# A nanobody against a Xanthomonas WGR domain-containing protein

The target is a WGR domain-containing protein from Xanthomonas, and the sequence used may be a single domain of it. The binder is a nanobody (VHH).

Target sequence: MALHVEESGFRIEVSSAQSSDGWRSMVVAYEVGGPRAFGPLQSVPFPSREEAESGALELIREKILSRGASG

Starting nanobody: QVKLEESGGGLVQAGRSLRLSCAASEHTYSALMMGWFRQAPGKERESVAVIITGGTIFSYADSVKGRFTISRDNAKKTLYLQMNSLKPEDTAVYYCAAKIAFSGNDASWGQGTQVTVSS

Computed backbone of the complex, before any changes:
């Protein structure tokens, strides 16, 4: 299943899949109307799907914020 | 090459505690995600605990919740796994892993440290 989030001028896509050692998530961010800005980031295996997805989303949000703060 | 070194394993009696350490290079310590994994004889490797750098997400396998705690020490550039109330079922090789690159799918893995819990 893929989740789509638009925020802060970015379009964020999050997906996950189960493997033998846990849940891996993948997240990509695109600038709205533009190219891929960040990712794809594939997570380490998490014990749970929800936390794998939440973790990846938190990281890409943080990356987006740090880009705006760099200077 | 990114390097992770686990230590702190050994033979302990059930009910006792161990603290595993994963020493990271400066490069690896700034990783986006870090975690502990284990593989018991005859079983698939499983995710035990994962922490997100810079966030509040902590994830634990149901089998270790309330007994194990993942943490980081920024000054020592070290990831820890505090393992309390150990059970024979916790016997495994424990690995640490880190995801340091935002772009790409690479993760770095340590060589493992053996934990053996006797009754």
């Amino acid at each position: 299943m893929a989740l789509h989030v638009e925020e802060s001028g970015f379009r964020i896509e999050v997906s996950s899949a189960q493997s033998s050692d846990g849940w891996r998530s993948m997240v990509v961010a695109y600038e709205v109307g533009g190219p891929r800005a960040f990712g794809p980031l594939q997570s380490v295996p998490f014990p749970s799907r929800e936390e794998a997805e939440s973790g990846a989303l938190e990281l890409i949000r943080e990356k987006i914020l740090s880009r705006g703060a760099s200077g | 090459q990114v390097k992770l070194e686990e230590s702190g394993g050994g033979l302990v009696q059930a009910g006792r505690s161990l603290r595993l350490s994963c020493a990271a290079s400066e490069h690896t310590y700034s990783a986006l995600m870090m975690g502990w994994f284990r593989q018991a004889p005859g079983k698939e490797r499983e995710s035990v605990a994962v922490i997100i750098t810079g966030g509040t997400i902590f994830s634990y396998a149901d089998s270790v919740k309330g007994r194990f705690t993942i943490s980081r020490d920024n000054a020592k550039k070290t990831l820890y796994l505090q393992m309390n109330s150990l059970k024979p079922e916790d016997t495994a090789v424990y690995y640490c892993a880190a995801k340091i690159a935002f772009s790409g799918n690479d993760a770095s893995w340590g060589q493992g440290t053996q934990v053996t819990v006797s009754s």

The site spans a target loop running from L41 to P47, the helical stretch from E51 to K63, and a patch around D21. Numbering is sequential along each chain, without an antibody scheme. Every structure and binding effect here is computed rather than measured. Mutations are always in the binder, and each variant is built on and compared with the incumbent, the best design so far.

## 1. A101D and F102V

With A101D and F102V introduced, predicted affinity falls sharply. In CDR3, A101 grazes target L41, while F102 lies against target F38, G39, L41, L59, I60 and K63. The variant cannot be placed reliably. Either the new charge or the missing ring could disturb this largely nonpolar patch.

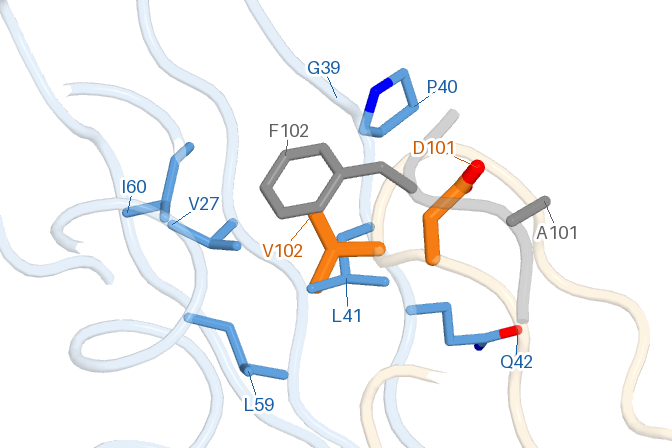
A101D and F102V overlaid on the incumbent's pose near target L41, L59 and I60, with old side chains gray, new ones orange and target residues blue. In every panel, a dashed line is a polar contact in that particular model; the discussion ignores those that don't recur across predictions.

## 2. I52Y

Relative to the incumbent, I52Y makes a much poorer predicted binder. I52, in CDR2, sits against target F46, G55 and L59, and tyrosine yields no dependable model. Its ring is probably too bulky so close to the helix.

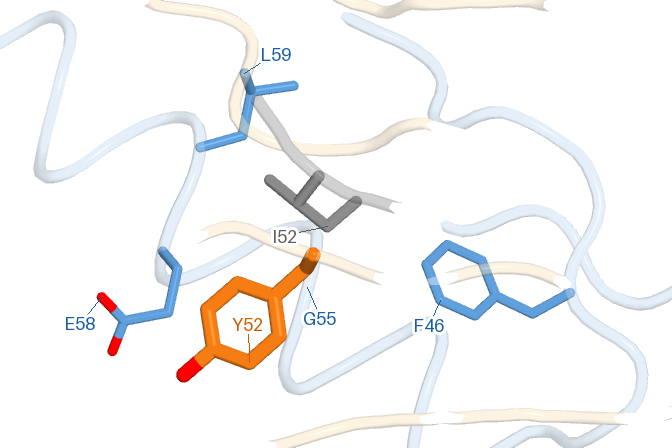
I52Y beside target F46, G55 and L59.

## 3. K99S

K99S is predicted to be highly detrimental. The CDR3 lysine leans on target L41 and hydrogen-bonds to the backbone of target Q42. Serine leaves the pose uncertain, perhaps because it offers this loop almost no nonpolar surface.

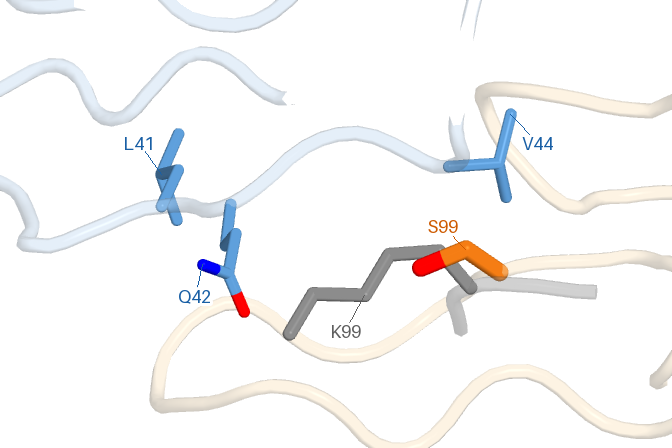
K99S near target L41, Q42 and V44.

## 4. F102V

The short version for F102V alone: likely worse binding. No reliable complex emerges, and valine presumably cannot span the patch from target F38 to K63. The loss is milder than in variant 1, suggesting that A101D adds a cost there.

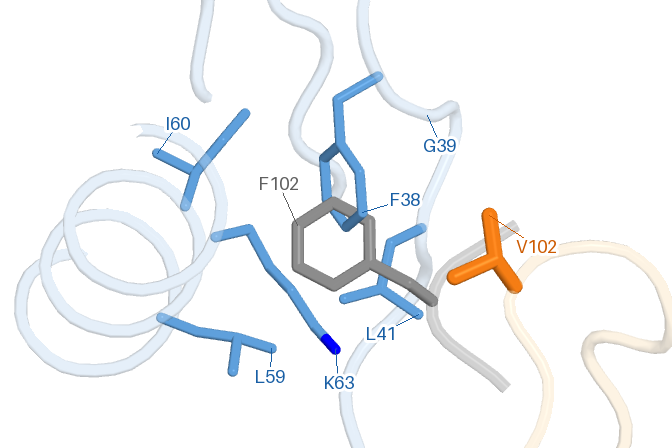
F102V among target F38, L41, L59, I60 and K63.

## 5. S59E

Due to S59E, the modelled interaction is severely undermined. S59, in CDR2, nestles against target F46 and P47 and hydrogen-bonds to target E51. The variant's pose is unresolved, but glutamate would put a longer, negative side chain beside that carboxylate.

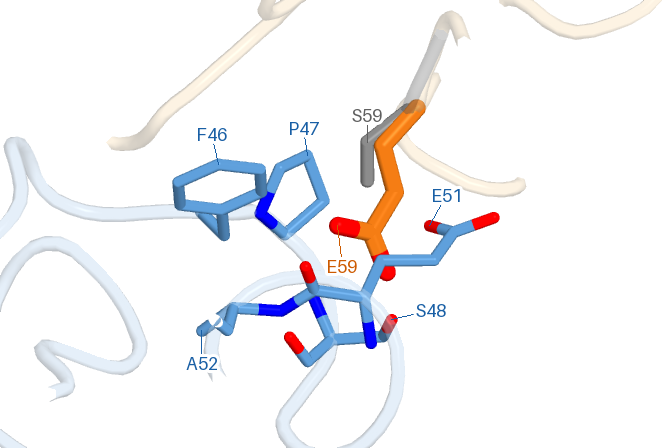
S59E overlaid on the incumbent's pose near target F46, P47 and E51.

## 6. S59W and F102V

With S59W and F102V, computed affinity drops steeply. Both the serine's bond to target E51 and the CDR3 ring are removed, and no convincing pose results. Since F102V alone costs less, tryptophan probably adds harm by crowding the serine's niche.

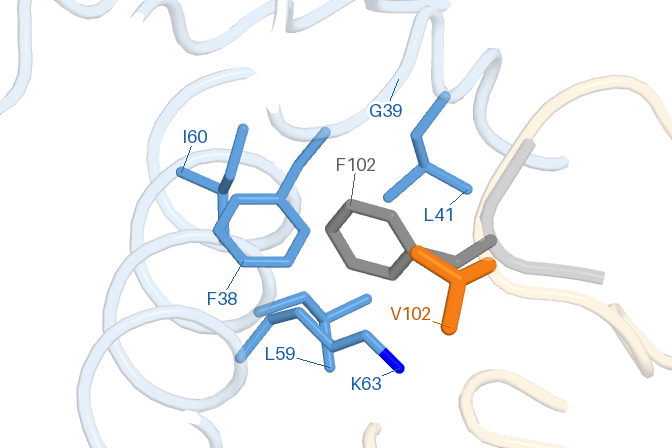
F102V overlaid on the incumbent's pose near target F38, L41 and L59.

## 7. F58W, A98R and N105K

Against the incumbent, F58W, A98R and N105K give a far weaker predicted binder. The original residues only brush target E51, V44 and Q42, respectively, and the variant has no trustworthy pose. Such faint contacts do not explain the loss or single out a cause.

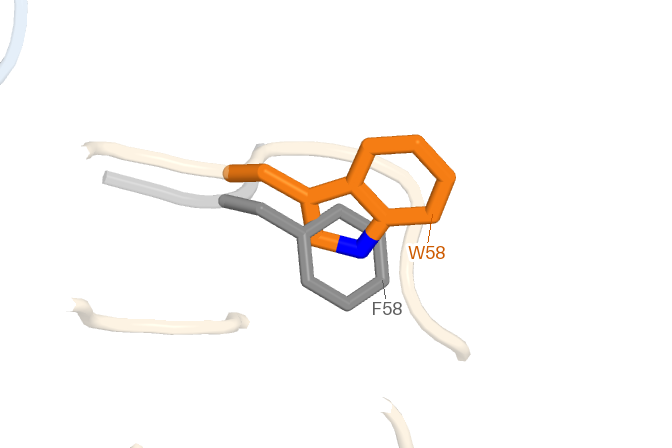
F58W, with no target residue close enough to be drawn.

## 8. M33I, I57F and N105E

Together, M33I, I57F and N105E are predicted to be roughly neutral. In CDR1, isoleucine keeps methionine's contacts with target S43, V44 and L59 but loses F46. In CDR2, F57 extends beyond target E58 to F46, S54 and G55, while E105 makes no lasting contact. Gains and losses may cancel, and the incumbent stays.

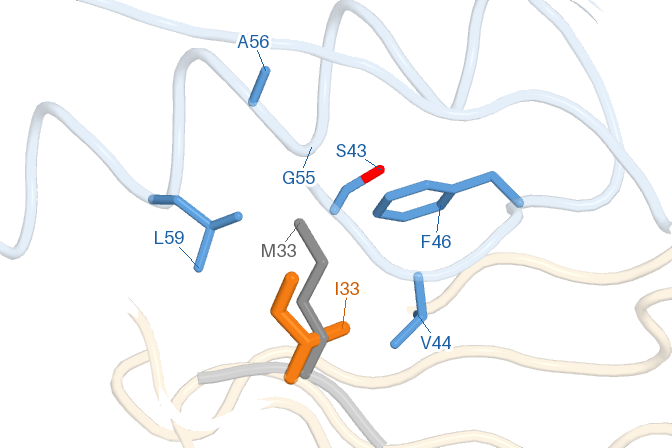
M33I near target S43, V44, F46 and L59.

## 9. S59R

For S59R, the verdict is likely much worse binding. Arginine could in principle pair with target E51, yet the model finds no settled pose. Size thus seems to matter more than charge beside target F46 and P47.

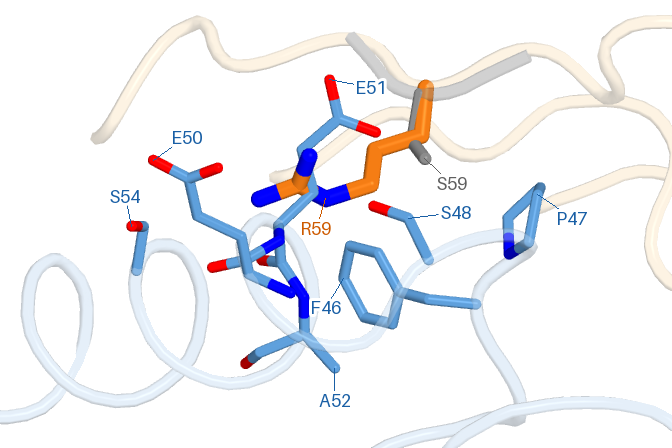
S59R overlaid on the incumbent's pose near target F46, P47 and E51.

## 10. G104Y and A107I

Through G104Y and A107I, the predicted interaction is reinforced. Both CDR3 positions previously just skim the target. Y104 now rests on target M26, P40 and Q42, with a backbone hydrogen bond to P40, and I107 presses on target V44. Binder S103 also gains a backbone bond to target Q42.

The larger side chains plausibly fill space along the loop, though their shares cannot be separated. This variant becomes the incumbent.

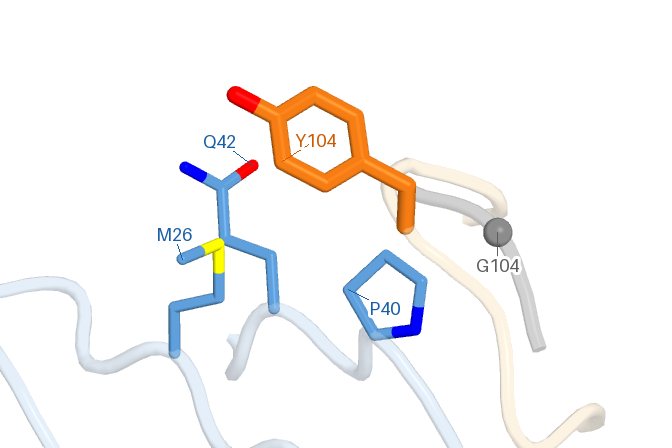
G104Y beside target M26, P40 and Q42.

## 11. F102T

With F102T introduced, predicted affinity falls a long way. Threonine holds none of the ring's contacts around target L41, L59 and I60, and binder K99 and S103 lose their bonds to target Q42. As with valine, a small branched side chain seems unable to cover this patch.

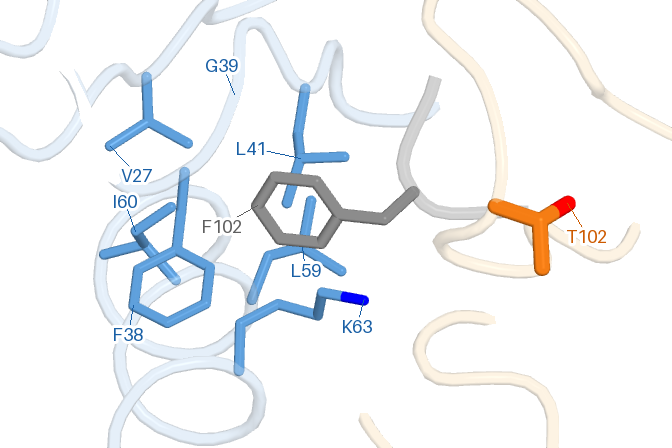
F102T near target F38, L41, L59 and I60.

## 12. G55F and S59D

Compared with the incumbent, G55F and S59D make a much poorer predicted binder. Binder G55, in CDR2, has no persistent target contact, whereas S59 bonds to target E51. The variant cannot be positioned with confidence, and either change could be responsible.

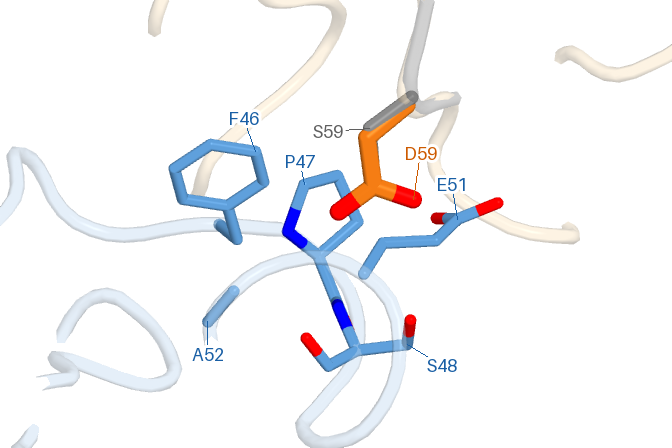
S59D overlaid on the incumbent's pose near target F46, P47 and E51.

## 13. S59D

On its own, S59D is predicted to be strongly detrimental, again without a reliable pose. It suffices for a loss like that of variant 12, leaving the effect of G55F unknown. Aspartate probably repels target E51, and every replacement tried here is larger than serine.

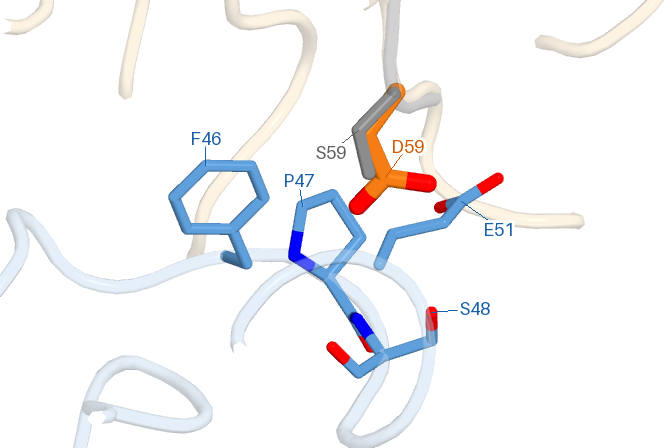
S59D alone, overlaid on the incumbent's pose beside target F46, P47 and E51.

## 14. L32N

In brief, L32N means likely far worse binding. Asparagine still touches target L59 from CDR1, but binder F37 leaves target V44, and the binder's hydrogen bonds to target Q42 from K99 and S103 disappear. A polar amide may be a poor partner for leucine, although the contacts only partly explain the loss.

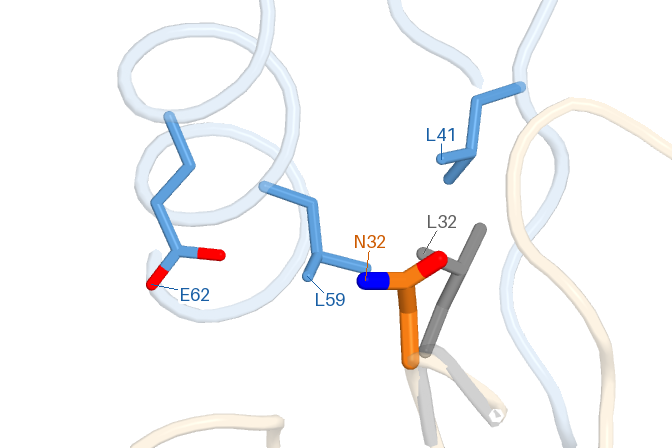
L32N near target L41, L59 and E62.

## 15. M33F

Owing to M33F, the modelled interaction is strengthened. Phenylalanine keeps methionine's contacts with target S43, V44, F46 and L59 and adds L41 and A56. The ring appears to fit well between loop and helix. The gain comes even though binder K99 and S103 lose their bonds to target Q42, so those bonds look dispensable. M33F is carried forward.

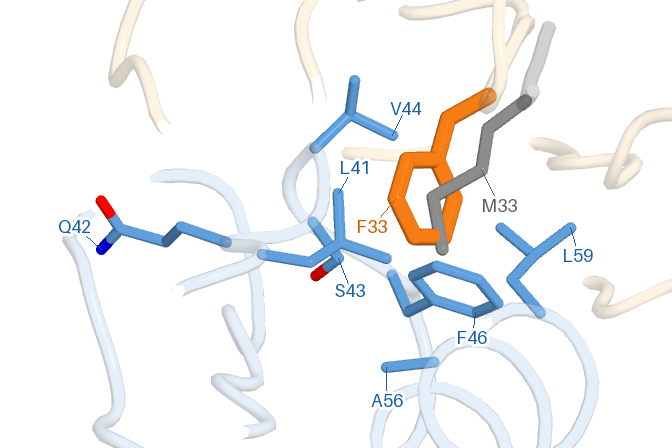
M33F among target L41, V44, F46, A56 and L59.

## 16. F33S and T53P

With F33S and T53P, computed affinity holds about steady. Serine gives up most of the ring's packing but hydrogen-bonds to target S43 and the backbone of V44. In CDR2, P53 settles on target L59, which threonine only grazes, and binder A101 gains a backbone bond to target Q42. These contacts may compensate for the ring. The incumbent is retained.

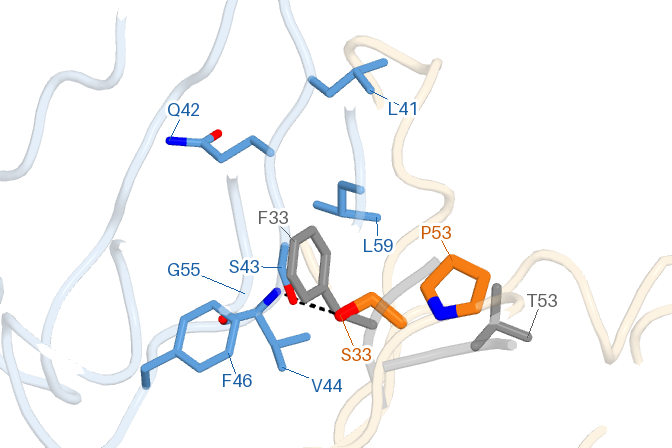
F33S and T53P near target S43, V44, F46 and L59.

## 17. I57V and A101N

Relative to the incumbent, I57V and A101N make a far poorer predicted binder. I57 lies on target S54 and E58, and A101 just reaches target L41. With no dependable pose, reduced helix coverage and a polar group beside leucine both remain possible causes.

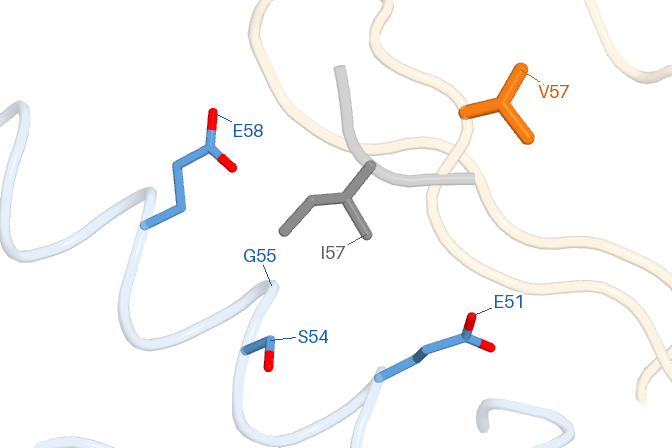
I57V overlaid on the incumbent's pose near target S54 and E58.

## 18. I52T, I57Y and K99T

Applied together, I52T, I57Y and K99T are predicted to be beneficial. T52 keeps isoleucine's contacts with target G55 and L59, leaves E58, and hydrogen-bonds to E62, as does the backbone of binder G54. Y57 spreads beyond target S54 and E58 onto F46, E51 and G55. Where lysine now only touches target Q42, T99 bonds to its backbone and also contacts S43 and V44.

Threonine's hydroxyl and methyl plausibly suit these mixed surfaces, but no mutation can be credited alone. Although binder S59 loses its bond to target E51, the variant becomes the incumbent.

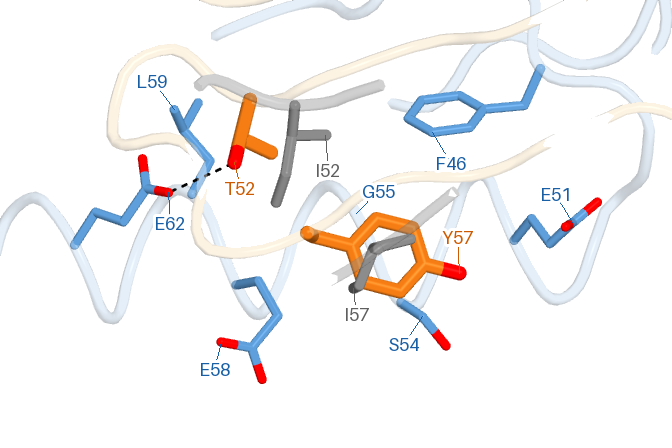
I52T and I57Y along target F46, E51, G55, E58, L59 and E62.

## 19. F33Y and Y104F

The short version for F33Y and Y104F: likely little change. Y33 keeps the ring's contacts with target Q42, S43, V44, F46 and L59, losing G55. Y104 by now only brushes target Q42, and F104 makes no stable contact. Neither hydroxyl appears decisive, and the incumbent stands.

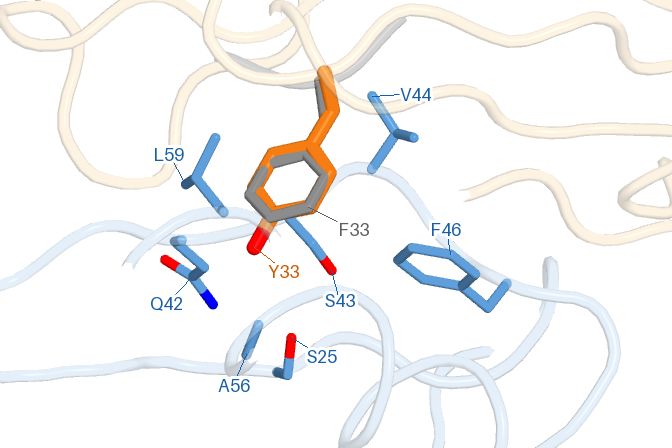
F33Y near target Q42, S43, V44, F46 and L59.

## The final design

Variant 18 is the best overall, carrying M33F, I52T, I57Y, K99T, G104Y and A107I. It is predicted to bind far better than the starting nanobody, with moderate confidence in its interface.

Final sequence: QVKLEESGGGLVQAGRSLRLSCAASEHTYSALFMGWFRQAPGKERESVAVITTGGTYFSYADSVKGRFTISRDNAKKTLYLQMNSLKPEDTAVYYCAATIAFSYNDISWGQGTQVTVSS

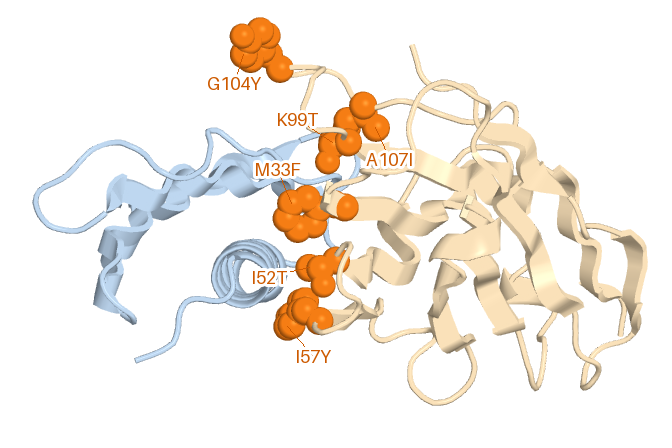
The final complex, with the target pale blue, the binder pale orange and the side chains that differ from the start as orange spheres.

## What the target wants

The predictions favor nonpolar coverage of target V44, F46 and L59, supplied by binder L32, F33, F37 and V50. A ring suits position 33, though other residues are tolerated in combination. The favored combinations also place compact threonines at 52 and 99, an aromatic residue at 57 along the helix, and larger side chains at 104 and 107.

Polar contacts border this core. CDR2 hydrogen-bonds to target E62, framework R45 forms a salt bridge with target D21, and framework S47 bonds to the backbones of target D21 and P45.

The predictions disfavor larger or charged replacements for binder S59, tyrosine at 52, asparagine at 32 and serine at 99. They also disfavor shrinking binder F102, although its contacts are no longer evident in the final model.